The binder covers a surface of a putative restriction endonuclease domain-containing protein made of several strands, a loop between two of them and a neighboring helix. It is an antibody Fv, with residues numbered sequentially along each chain. All structures and binding effects here are computed, not measured.

Target: MTVPDADRPHSRLGGSEDSFPGRLTEIVEGRVMTNPVQPFHGRTIQRLWSDLEGQLPSGWAVVSDVAFPFDDDNEFCPDLAVIPAEAEDENRSAYPADLIELVVEVVSPSSVRRDYEVKPSWYASRGIANYLVVDPLKGHCVTMWNPGPDGYRGRDVLPYGADLTIDSPLGKLRLDTARLPVDPKARHRS

Starting design: VH: EVQLVESGGGLVQPGGSLRLSCAASGFSIFQYEMHWVRQAPGKGLEWVASIDIILSKISYADSVKGRFTISADTSKNTAYLQMNSLRAEDTAVYYCARNLFETRRSRGGPYGSGLDYWGQGTLVTVSS VL: DIQMTQSPSSLSASVGDRVTITCRASQSISNYLAWYQQKPGKAPKLLIYSASTLESGVPSRFSGSRSGTDFTLTISSLQPEDFATYYCQQNYRYPLTFGQGTKVEIK

Structure prediction before any mutation:
């Protein structure tokens, strides 16, 4: 008797001849998407990665640029994902999204709709306990928790510098957003 | 003090259009999911539409898809319902309401959502 | 769509009576159910969310419970001001749906 292994996803991105070397690609609503970014995007990821790694318990790892298929039309490569270290040790290019305990997206000009409108319901549908959107274009974060079938039921919107604490099964995760870079074209909030 | 005030209702012929407004005070609509719920005379409650401004997420009841458009203007702290191609069965009192999100201030309390504040309603009558 | 079947459609009771209203979901909705009270000519008022949690300012004679997909609103000792129509609503999944309502009349 053969039982399908839901924990062995097959990435559709790995064979695309439309891929650009050194660029992240995703499948969103059936379209292959690239994510051209600015220096503040990468700096933001580096600082968040450093904060997370310093707080995670043994047995958990932070990954980046790894594919998470949801269905034939949706396969995401989040900027950061926290998964079991045992899964990381397999050194695969794709993993089931059910493994993720915290997923982080850093907004770029090309990803605004994906990060805010599309991805929350997909991440929530897989029971991912925490979704964090970090937005250098606006200088704020949106933290989401308590996943439901159509999205998250818990939410805070926090300016950079506010106390960003994520309650997780892995413990309280504190992220320092005060020195994250903000797009110089951003308008002050009123 | 949280308040929601609907306006824009009235008498309109079938096939006509109206735009309803929901002016909010005491909170920012940016932080909440805003809803429209209607009640035909002598009938029960029917959910119509919702908008989450932060996520740009919009949902509609099947009975109004393609005819109604929900929107919001955060600078005016106002939600809107544009109703086109109106039919007699759209006759109802239209309420706006806000959805309760769990926040960090409410953490440790009960989880879930409900429509915790409602406006007084505005009557839309679709009749020739 | 998730159907909410509410019963009874109406009832009559005396002041002091224990009143029970039930609502059944057509599928699992976890505890994502709210109860509303609506008096004639007024907007609905949230009584209970998350199946059993009282909204602030709601008298303790109101309570909610869940057993699987069956939900119950109880008024332990009916008061004259409790004459109203009561609605359940699932907020688990879009489209959000209400029960058809239960009219409570005072004898």
């Amino acid at each position: 008797m053969t039982v399908p292994d839901a924990d062995r996803p097959h990435s559709r991105l790995g064979g695309s001849e439309d891929s650009f070397p050194g660029r992240l690609t995703e499948i969103v609503e059936g379209r292959v998407m690239t994510n051209p970014v600015q220096p503040f995007h990468g700096r933001t990821i580096q600082r968040l990665w450093s904060d997370l790694e310093g707080q995670l318990p043994s047995g958990w790892a932070v990954v980046s640029d790894v594919a998470f298929p949801f269905d034939d039309d949706n396969e995401f490569c989040p900027d950061l994902a926290v998964i079991p270290a045992e899964a990381e040790d397999e050194n695969r290019s794709a993993y089931p999204a059910d493994l993720i305990e915290l997923v982080v997206e850093v907004v770029s000009p090309s990803s605004v709709r994906r990060d805010y409108e599309v991805k929350p319901s997909w991440y929530a549908s897989r029971g991912i306990a925490n979704y964090l959107v970090v937005d250098p274009l606006k200088g704020h974060c949106v933290t989401m928790w308590n996943p439901g079938p159509d999205g998250y039921r818990g939410r805070d919107v926090l300016p950079y510098g506010a106390d960003l604490t994520i309650d997780s099964p892995l413990g309280k995760l504190r992220l320092d957003t005060a020195r994250l870079p903000v797009d110089p074209k951003a308008r002050h909030r009123s | 003090e949280v308040q929601l005030v609907e306006s824009g209702g009235g008498l309109v012929q079938p096939g006509g259009s109206l735009r309803l407004s929901c002016a909010a005070s005491g909170f920012s609509i940016f932080q909440y999911e805003m809803h429209w719920v209607r009640q035909a005379p002598g009938k029960g409650l029917e959910w119509v539409a919702s908008i989450d401004i932060i996520l740009s997420k919009i949902s509609y009841a099947d009975s109004v898809k393609g005819r109604f458009t929900i929107s919001a203007d955060t600078s005016k702290n106002t939600a809107y319902l544009q109703m086109n191609s109106l039919r007699a069965e759209d006759t109802a009192v239209y309420y706006c309401a806000r959805n309760l999100f769990e926040t960090r201030r409410s953490r440790g309390g009960p989880y879930g959502s409900g429509l915790d504040y409602w406006g007084q309603g505005t009557l839309v009558t679709v009749s020739s | 769509d998730i159907q909410m079947t509410q019963s009874p459609s109406s009832l009559s009771a005396s002041v002091g009576d224990r009143v029970t209203i039930t609502c059944r979901a057509s599928q699992s909705i976890s505890n994502y159910l709210a109860w509303y009270q609506q008096k004639p000519g007024k907007a609905p008022k949230l009584l209970i969310y998350s199946a059993s949690t009282l909204e602030s300012g709601v008298p303790s004679r109101f309570s909610g419970s869940r057993s699987g997909t069956d939900f119950t609103l109880t008024i332990s000792s009916l008061q004259p001001e409790d004459f109203a129509t009561y609605y359940c609503q699932q907020n688990y999944r879009y489209p959000l749906t209400f029960g058809q309502g239960t009219k409570v009349e005072i004898k």

At the outset, heavy-chain CDR-H2 meets the target's helix around Tyr116, while CDR-H3 follows the strand from Arg153 to Asp156. The light chain covers the target's loop around Pro149.

## Variant 1

Against the starting design, heavy-chain Q31G, S56Y and R104H with light-chain Y94R are predicted to leave binding about the same. Heavy-chain His104 gives up arginine's salt bridge to target Asp156, while Tyr56 settles against the target's helix and Gly31 makes a backbone hydrogen bond to target Arg155. Gains and losses may cancel. The starting design remains the current lead.

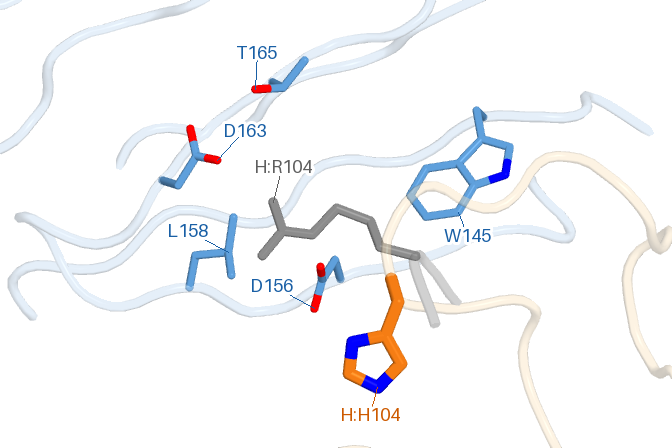
Heavy-chain R104H near target Asp156 and Asp163, with the old side chain gray, the new one orange and target residues blue. These views use one predicted model apiece and draw its polar contacts as dashes; the discussion ignores those that don't recur across predictions.

## Variant 2

For heavy-chain S56F with light-chain Y92R and Y94N, the predicted effect is strongly unfavorable. Heavy-chain Phe56 gains helix contact and both light-chain positions keep their backbone hydrogen bonds. Light-chain Asn94 no longer rests against target Asp150, and heavy-chain Arg107 loses its salt bridge to target Asp167, but these shifts hardly explain so large a drop.

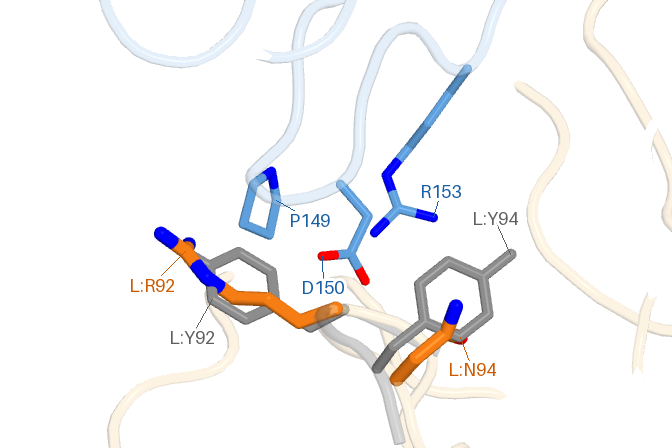
Light-chain Y92R and Y94N beside target Pro149, Asp150 and Arg153.

## Variant 3

Heavy-chain L55S and T103I with light-chain Y92M and R93D leave the modelled hold much looser, with no reliable binding position. Heavy-chain Leu55, in CDR-H2, had nestled against target Tyr116, Pro120 and Met144. Small, polar serine probably covers that greasy patch poorly.

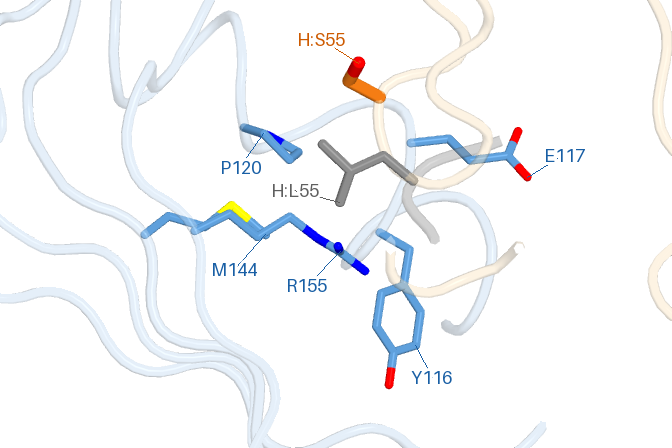
Heavy-chain L55S by target Tyr116, Pro120 and Met144.

## Variant 4

Heavy-chain F101Y and E102N with light-chain Y94L are predicted to make a far poorer binder, which cannot be placed with confidence. In CDR-H3, heavy-chain Phe101 had lain against target Arg153 and Arg155, while Glu102 hydrogen-bonded to target Trp145. Shorter, neutral asparagine may not reproduce that bond.

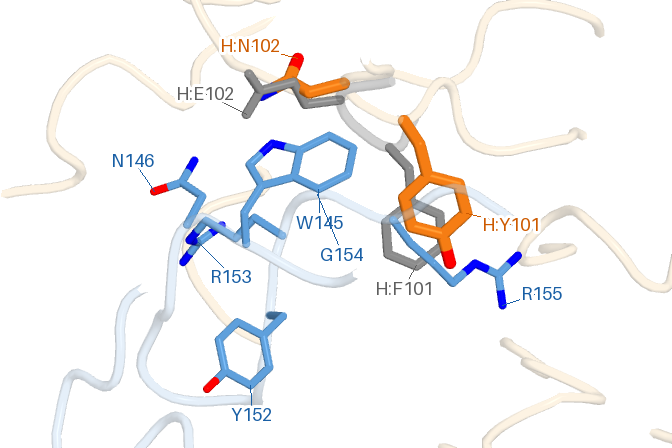
Heavy-chain E102N and F101Y near target Trp145, Arg153 and Arg155.

## Variant 5

The computed effect of heavy-chain L55Y and Y111S with light-chain N91E is sharply negative, and the binding position becomes uncertain. Heavy-chain Tyr111 had no consistent target contact, while light-chain Asn91 made a backbone hydrogen bond to target Arg153. Tyrosine may be too bulky for the space heavy-chain Leu55 filled.

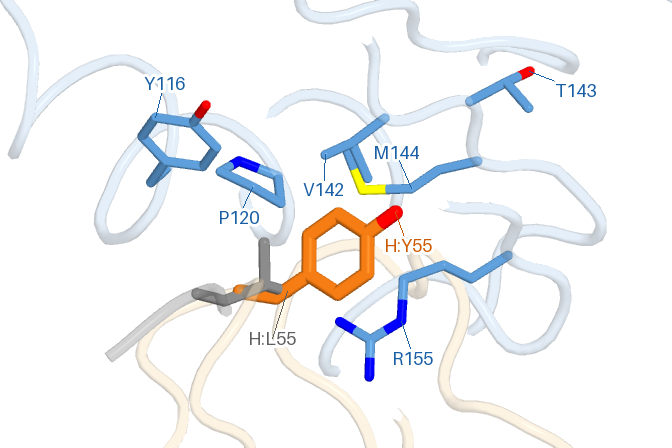
Heavy-chain L55Y, overlaid on the earlier design's pose, near target Tyr116, Pro120 and Met144.

## Variant 6

Heavy-chain L55Y, S56K and E102Y greatly loosen the predicted grip, and no dependable arrangement emerges. Ser56 only brushed target Glu117, so the likelier costs are replacing Leu55 at the greasy patch and Glu102 beside target Trp145.

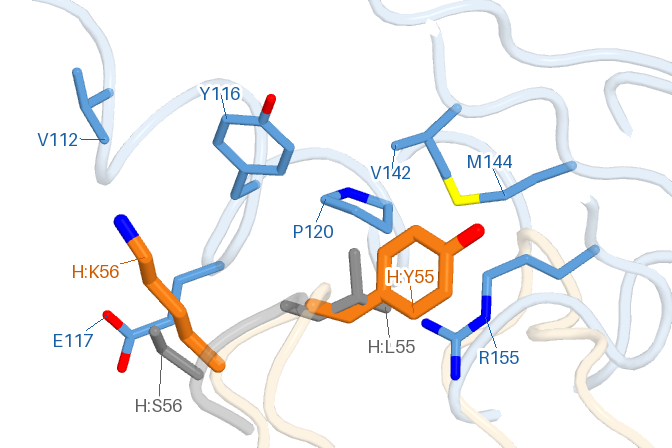
Heavy-chain L55Y and S56K, overlaid on the earlier pose, by target Tyr116, Glu117 and Met144.

## Variant 7

Against the current lead, heavy-chain I54L, F101L and E102N are predicted to bind far worse, with no trustworthy placement. Ile54 had touched target Tyr116, Val142, Arg155 and Val157. Both leucines preserve hydrophobic character but change shape, and at position 101 that removes a flat ring suited to lying against the target's arginines.

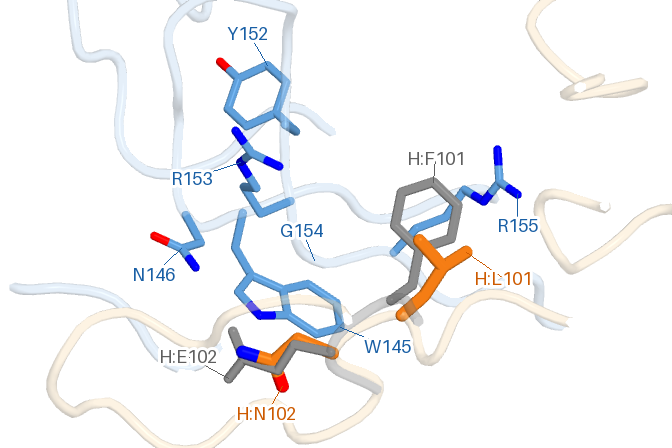
Heavy-chain E102N and F101L beside target Trp145, Arg153 and Arg155.

## Variant 8

Heavy-chain F30W with light-chain Y92Q, R93W and Y94R comes out unfavorable for predicted binding. Heavy-chain Trp30 reaches target His140 and Val157, and light-chain Gln92 adds a hydrogen bond to target Arg153. The heavy-chain Arg107 salt bridge to target Asp167 disappears, however, which may outweigh those additions.

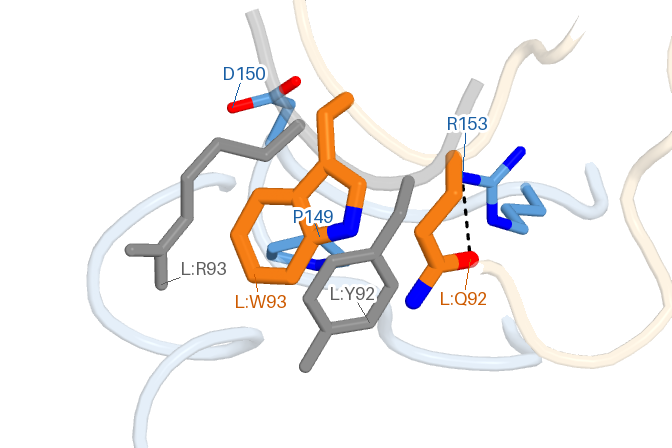
Light-chain Y92Q and R93W around target Pro149, Asp150 and Arg153.

## Variant 9

Heavy-chain F101L, R104L and R107Y with light-chain Y32W leave the computed hold much weaker and the docking unresolved. The two heavy-chain arginines had formed salt bridges with target Asp156 and Asp167, which neutral replacements cannot do. The Phe101 ring goes too, so the cause is hard to assign.

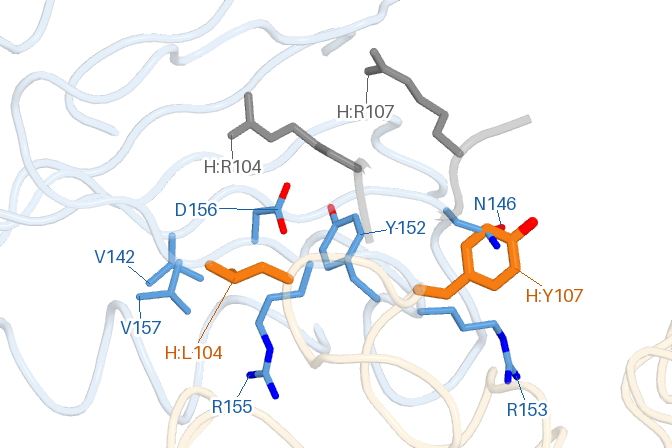
Heavy-chain R104L and R107Y, overlaid on the earlier pose, with target Arg153, Arg155 and Asp156.

## Variant 10

Heavy-chain I54L, L55M and E102G are expected to give a much poorer binder. Leu54 loses touch with target Val157, and Met55 with target Pro120. Gly102 keeps a backbone hydrogen bond to target Arg155 but lets go of Arg153 and Trp145. The fit appears to erode in both CDR-H2 and CDR-H3.

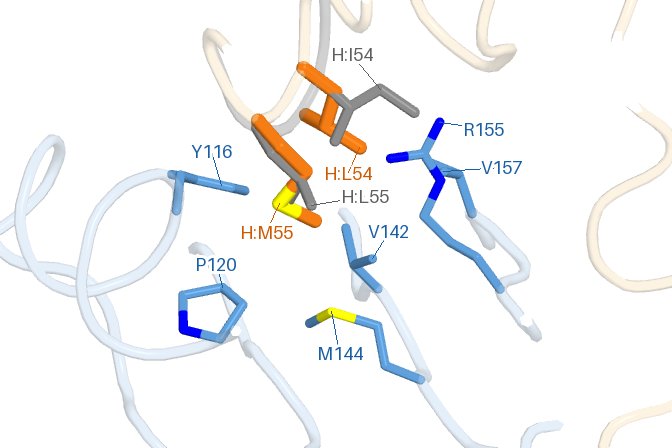
Heavy-chain L55M and I54L against target Tyr116, Pro120, Met144 and Val157.

## Variant 11

For heavy-chain D52E, F101H and R104A with light-chain Y32F, the prediction is heavily unfavorable, with no clear bound arrangement. Heavy-chain Asp52 had formed a salt bridge with target Arg155, which longer glutamate may misalign. Light-chain Phe32 lacks the hydroxyl available to bond with target Asn146, and heavy-chain His101 is more polar than the ring it replaces.

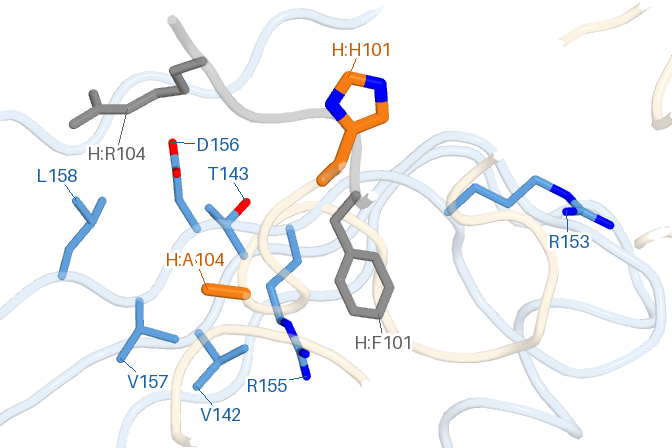
Heavy-chain R104A and F101H, overlaid on the earlier pose, near target Arg153, Arg155 and Asp156.

## Variant 12

Heavy-chain S56H and E102W with light-chain Y92F and Y94K leave the modelled grip far looser. Heavy-chain His56 gains a hydrogen bond to target Glu117. Heavy-chain Trp102 retains the backbone pairing with target Arg153 and Arg155 but loses Trp145, suggesting that glutamate's side chain matters as well as its backbone.

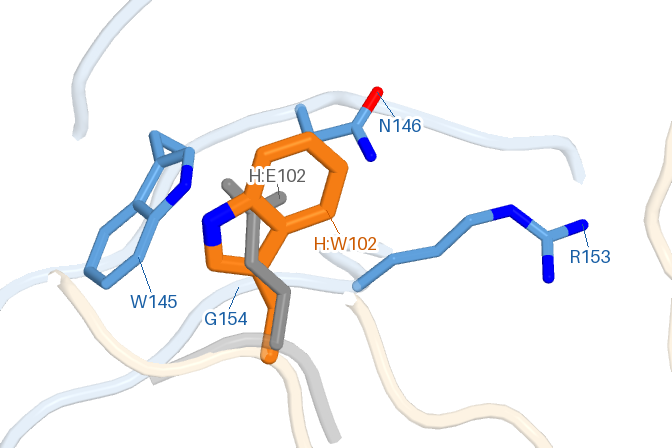
Heavy-chain E102W among target Trp145, Arg153 and Gly154.

## Variant 13

Heavy-chain F30Y, L55A and S56I with light-chain Y92S are predicted to make a far weaker binder whose position is uncertain. Alanine is probably too short to span the patch heavy-chain Leu55 covered, and serine removes the light-chain ring that rested against target Pro149.

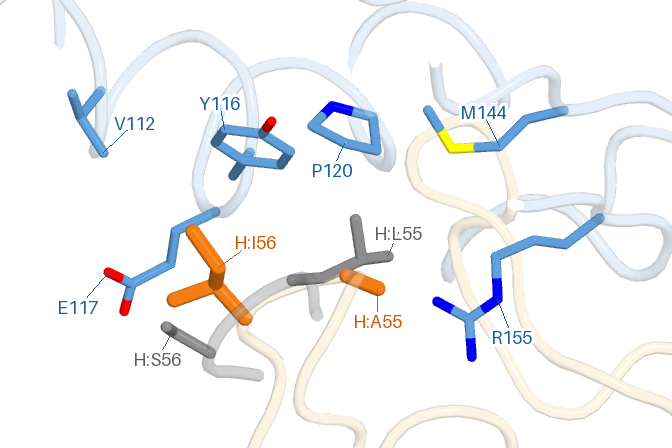
Heavy-chain L55A and S56I, overlaid on the earlier pose, near target Tyr116, Pro120 and Met144.

## Variant 14

The computed effect of heavy-chain F30M, Q31G and T103S is favorable. Where Thr103 only grazed the target, Ser103 hydrogen-bonds to its Asp156. Heavy-chain Arg104 switches its salt bridge from target Asp156 to Asp167, and Arg105 moves against target Asp156 and Leu158. Met30 and Gly31 make little contact, so the CDR-H3 rearrangement is a plausible source of the gain, though no mutation is tested alone. This becomes the current lead.

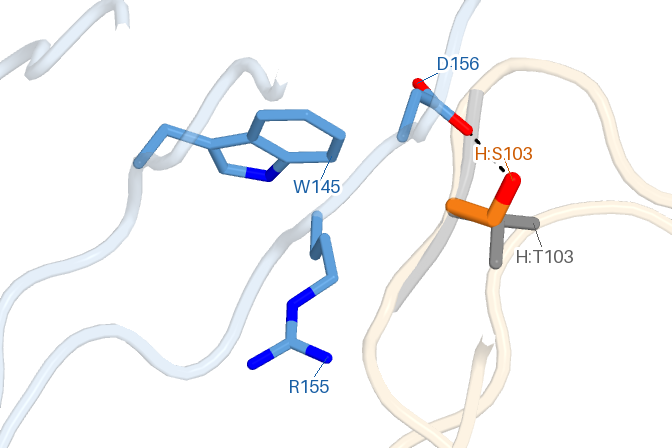
Heavy-chain T103S beside target Trp145, Arg155 and Asp156.

## Variant 15

Heavy-chain I54N, L55V and F101V with light-chain Y92N leave the predicted hold much looser than the current lead's, without a credible placement. Polar Asn54 seems ill-suited to target Tyr116, Val142 and Val157, and the valines shrink side chains that covered the greasy patch and the target's arginines.

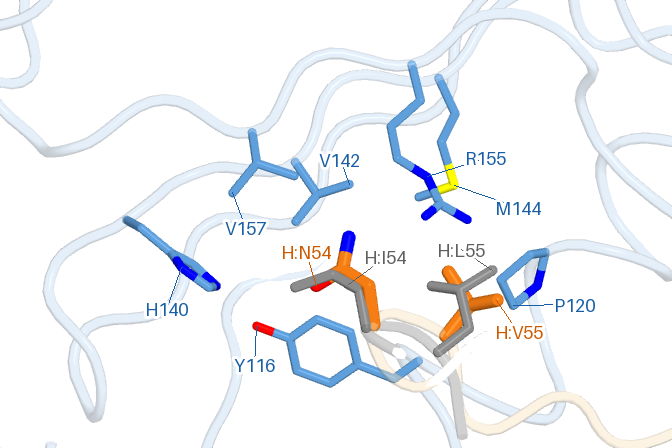
Heavy-chain L55V and I54N, overlaid on the earlier pose, by target Tyr116, Val142 and Met144.

## Variant 16

Against the current lead, heavy-chain S56D and R105T with light-chain Y32W and Y94F are predicted to make a better binder. Heavy-chain Thr105 trades contacts with target Leu158 and Asp163 for a hydrogen bond to Asp156. Light-chain Trp32 drops tyrosine's bond to target Asn146 but spreads across Pro147, Gly148 and Arg153, while Phe94 preserves the contacts with target Asp150. These changes may offset heavy-chain Asp56 sitting near the like charge of target Glu117. All four are kept.

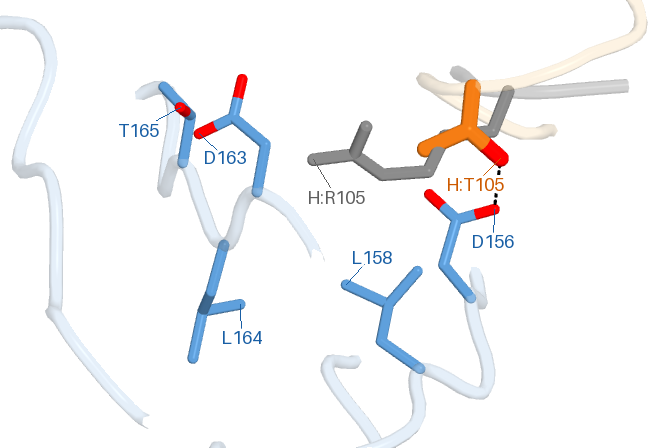
Heavy-chain R105T near target Asp156, Leu158 and Asp163.

## What the target wants

The best design overall is variant 16, carrying heavy-chain F30M, Q31G, S56D, T103S and R105T with light-chain Y32W and Y94F. Its modelled interface is confident, and it is predicted to bind better than the start.

Final design: VH: EVQLVESGGGLVQPGGSLRLSCAASGFSIMGYEMHWVRQAPGKGLEWVASIDIILDKISYADSVKGRFTISADTSKNTAYLQMNSLRAEDTAVYYCARNLFESRTSRGGPYGSGLDYWGQGTLVTVSS VL: DIQMTQSPSSLSASVGDRVTITCRASQSISNWLAWYQQKPGKAPKLLIYSASTLESGVPSRFSGSRSGTDFTLTISSLQPEDFATYYCQQNYRFPLTFGQGTKVEIK

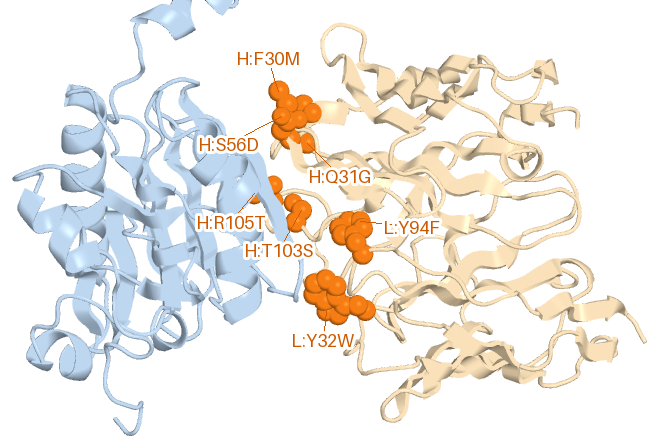
The final complex, with the target pale blue, the binder pale orange and side chains that differ from the start as orange spheres.

The predictions favor keeping a heavy-chain core: Asp52 pairing with target Arg155, hydrophobic Ile54 beside it, Leu55 on the Tyr116, Pro120 and Met144 patch, aromatic Phe101 against the target's arginines, and Glu102 bonding to both Trp145 and the strand backbone.

Around that core, they favor small hydroxyl side chains at heavy-chain 103 and 105 for target Asp156, with Arg104 reaching toward target Asp167. Aromatic rings at light-chain 32, 92 and 94 suit the target's Pro147 to Asp150 loop.

They argue against replacing core residues, even conservatively, or counting on extra peripheral contacts to compensate. Every variant that alters the core is predicted to bind far worse, though mutations always come in groups, so each position's share remains an inference.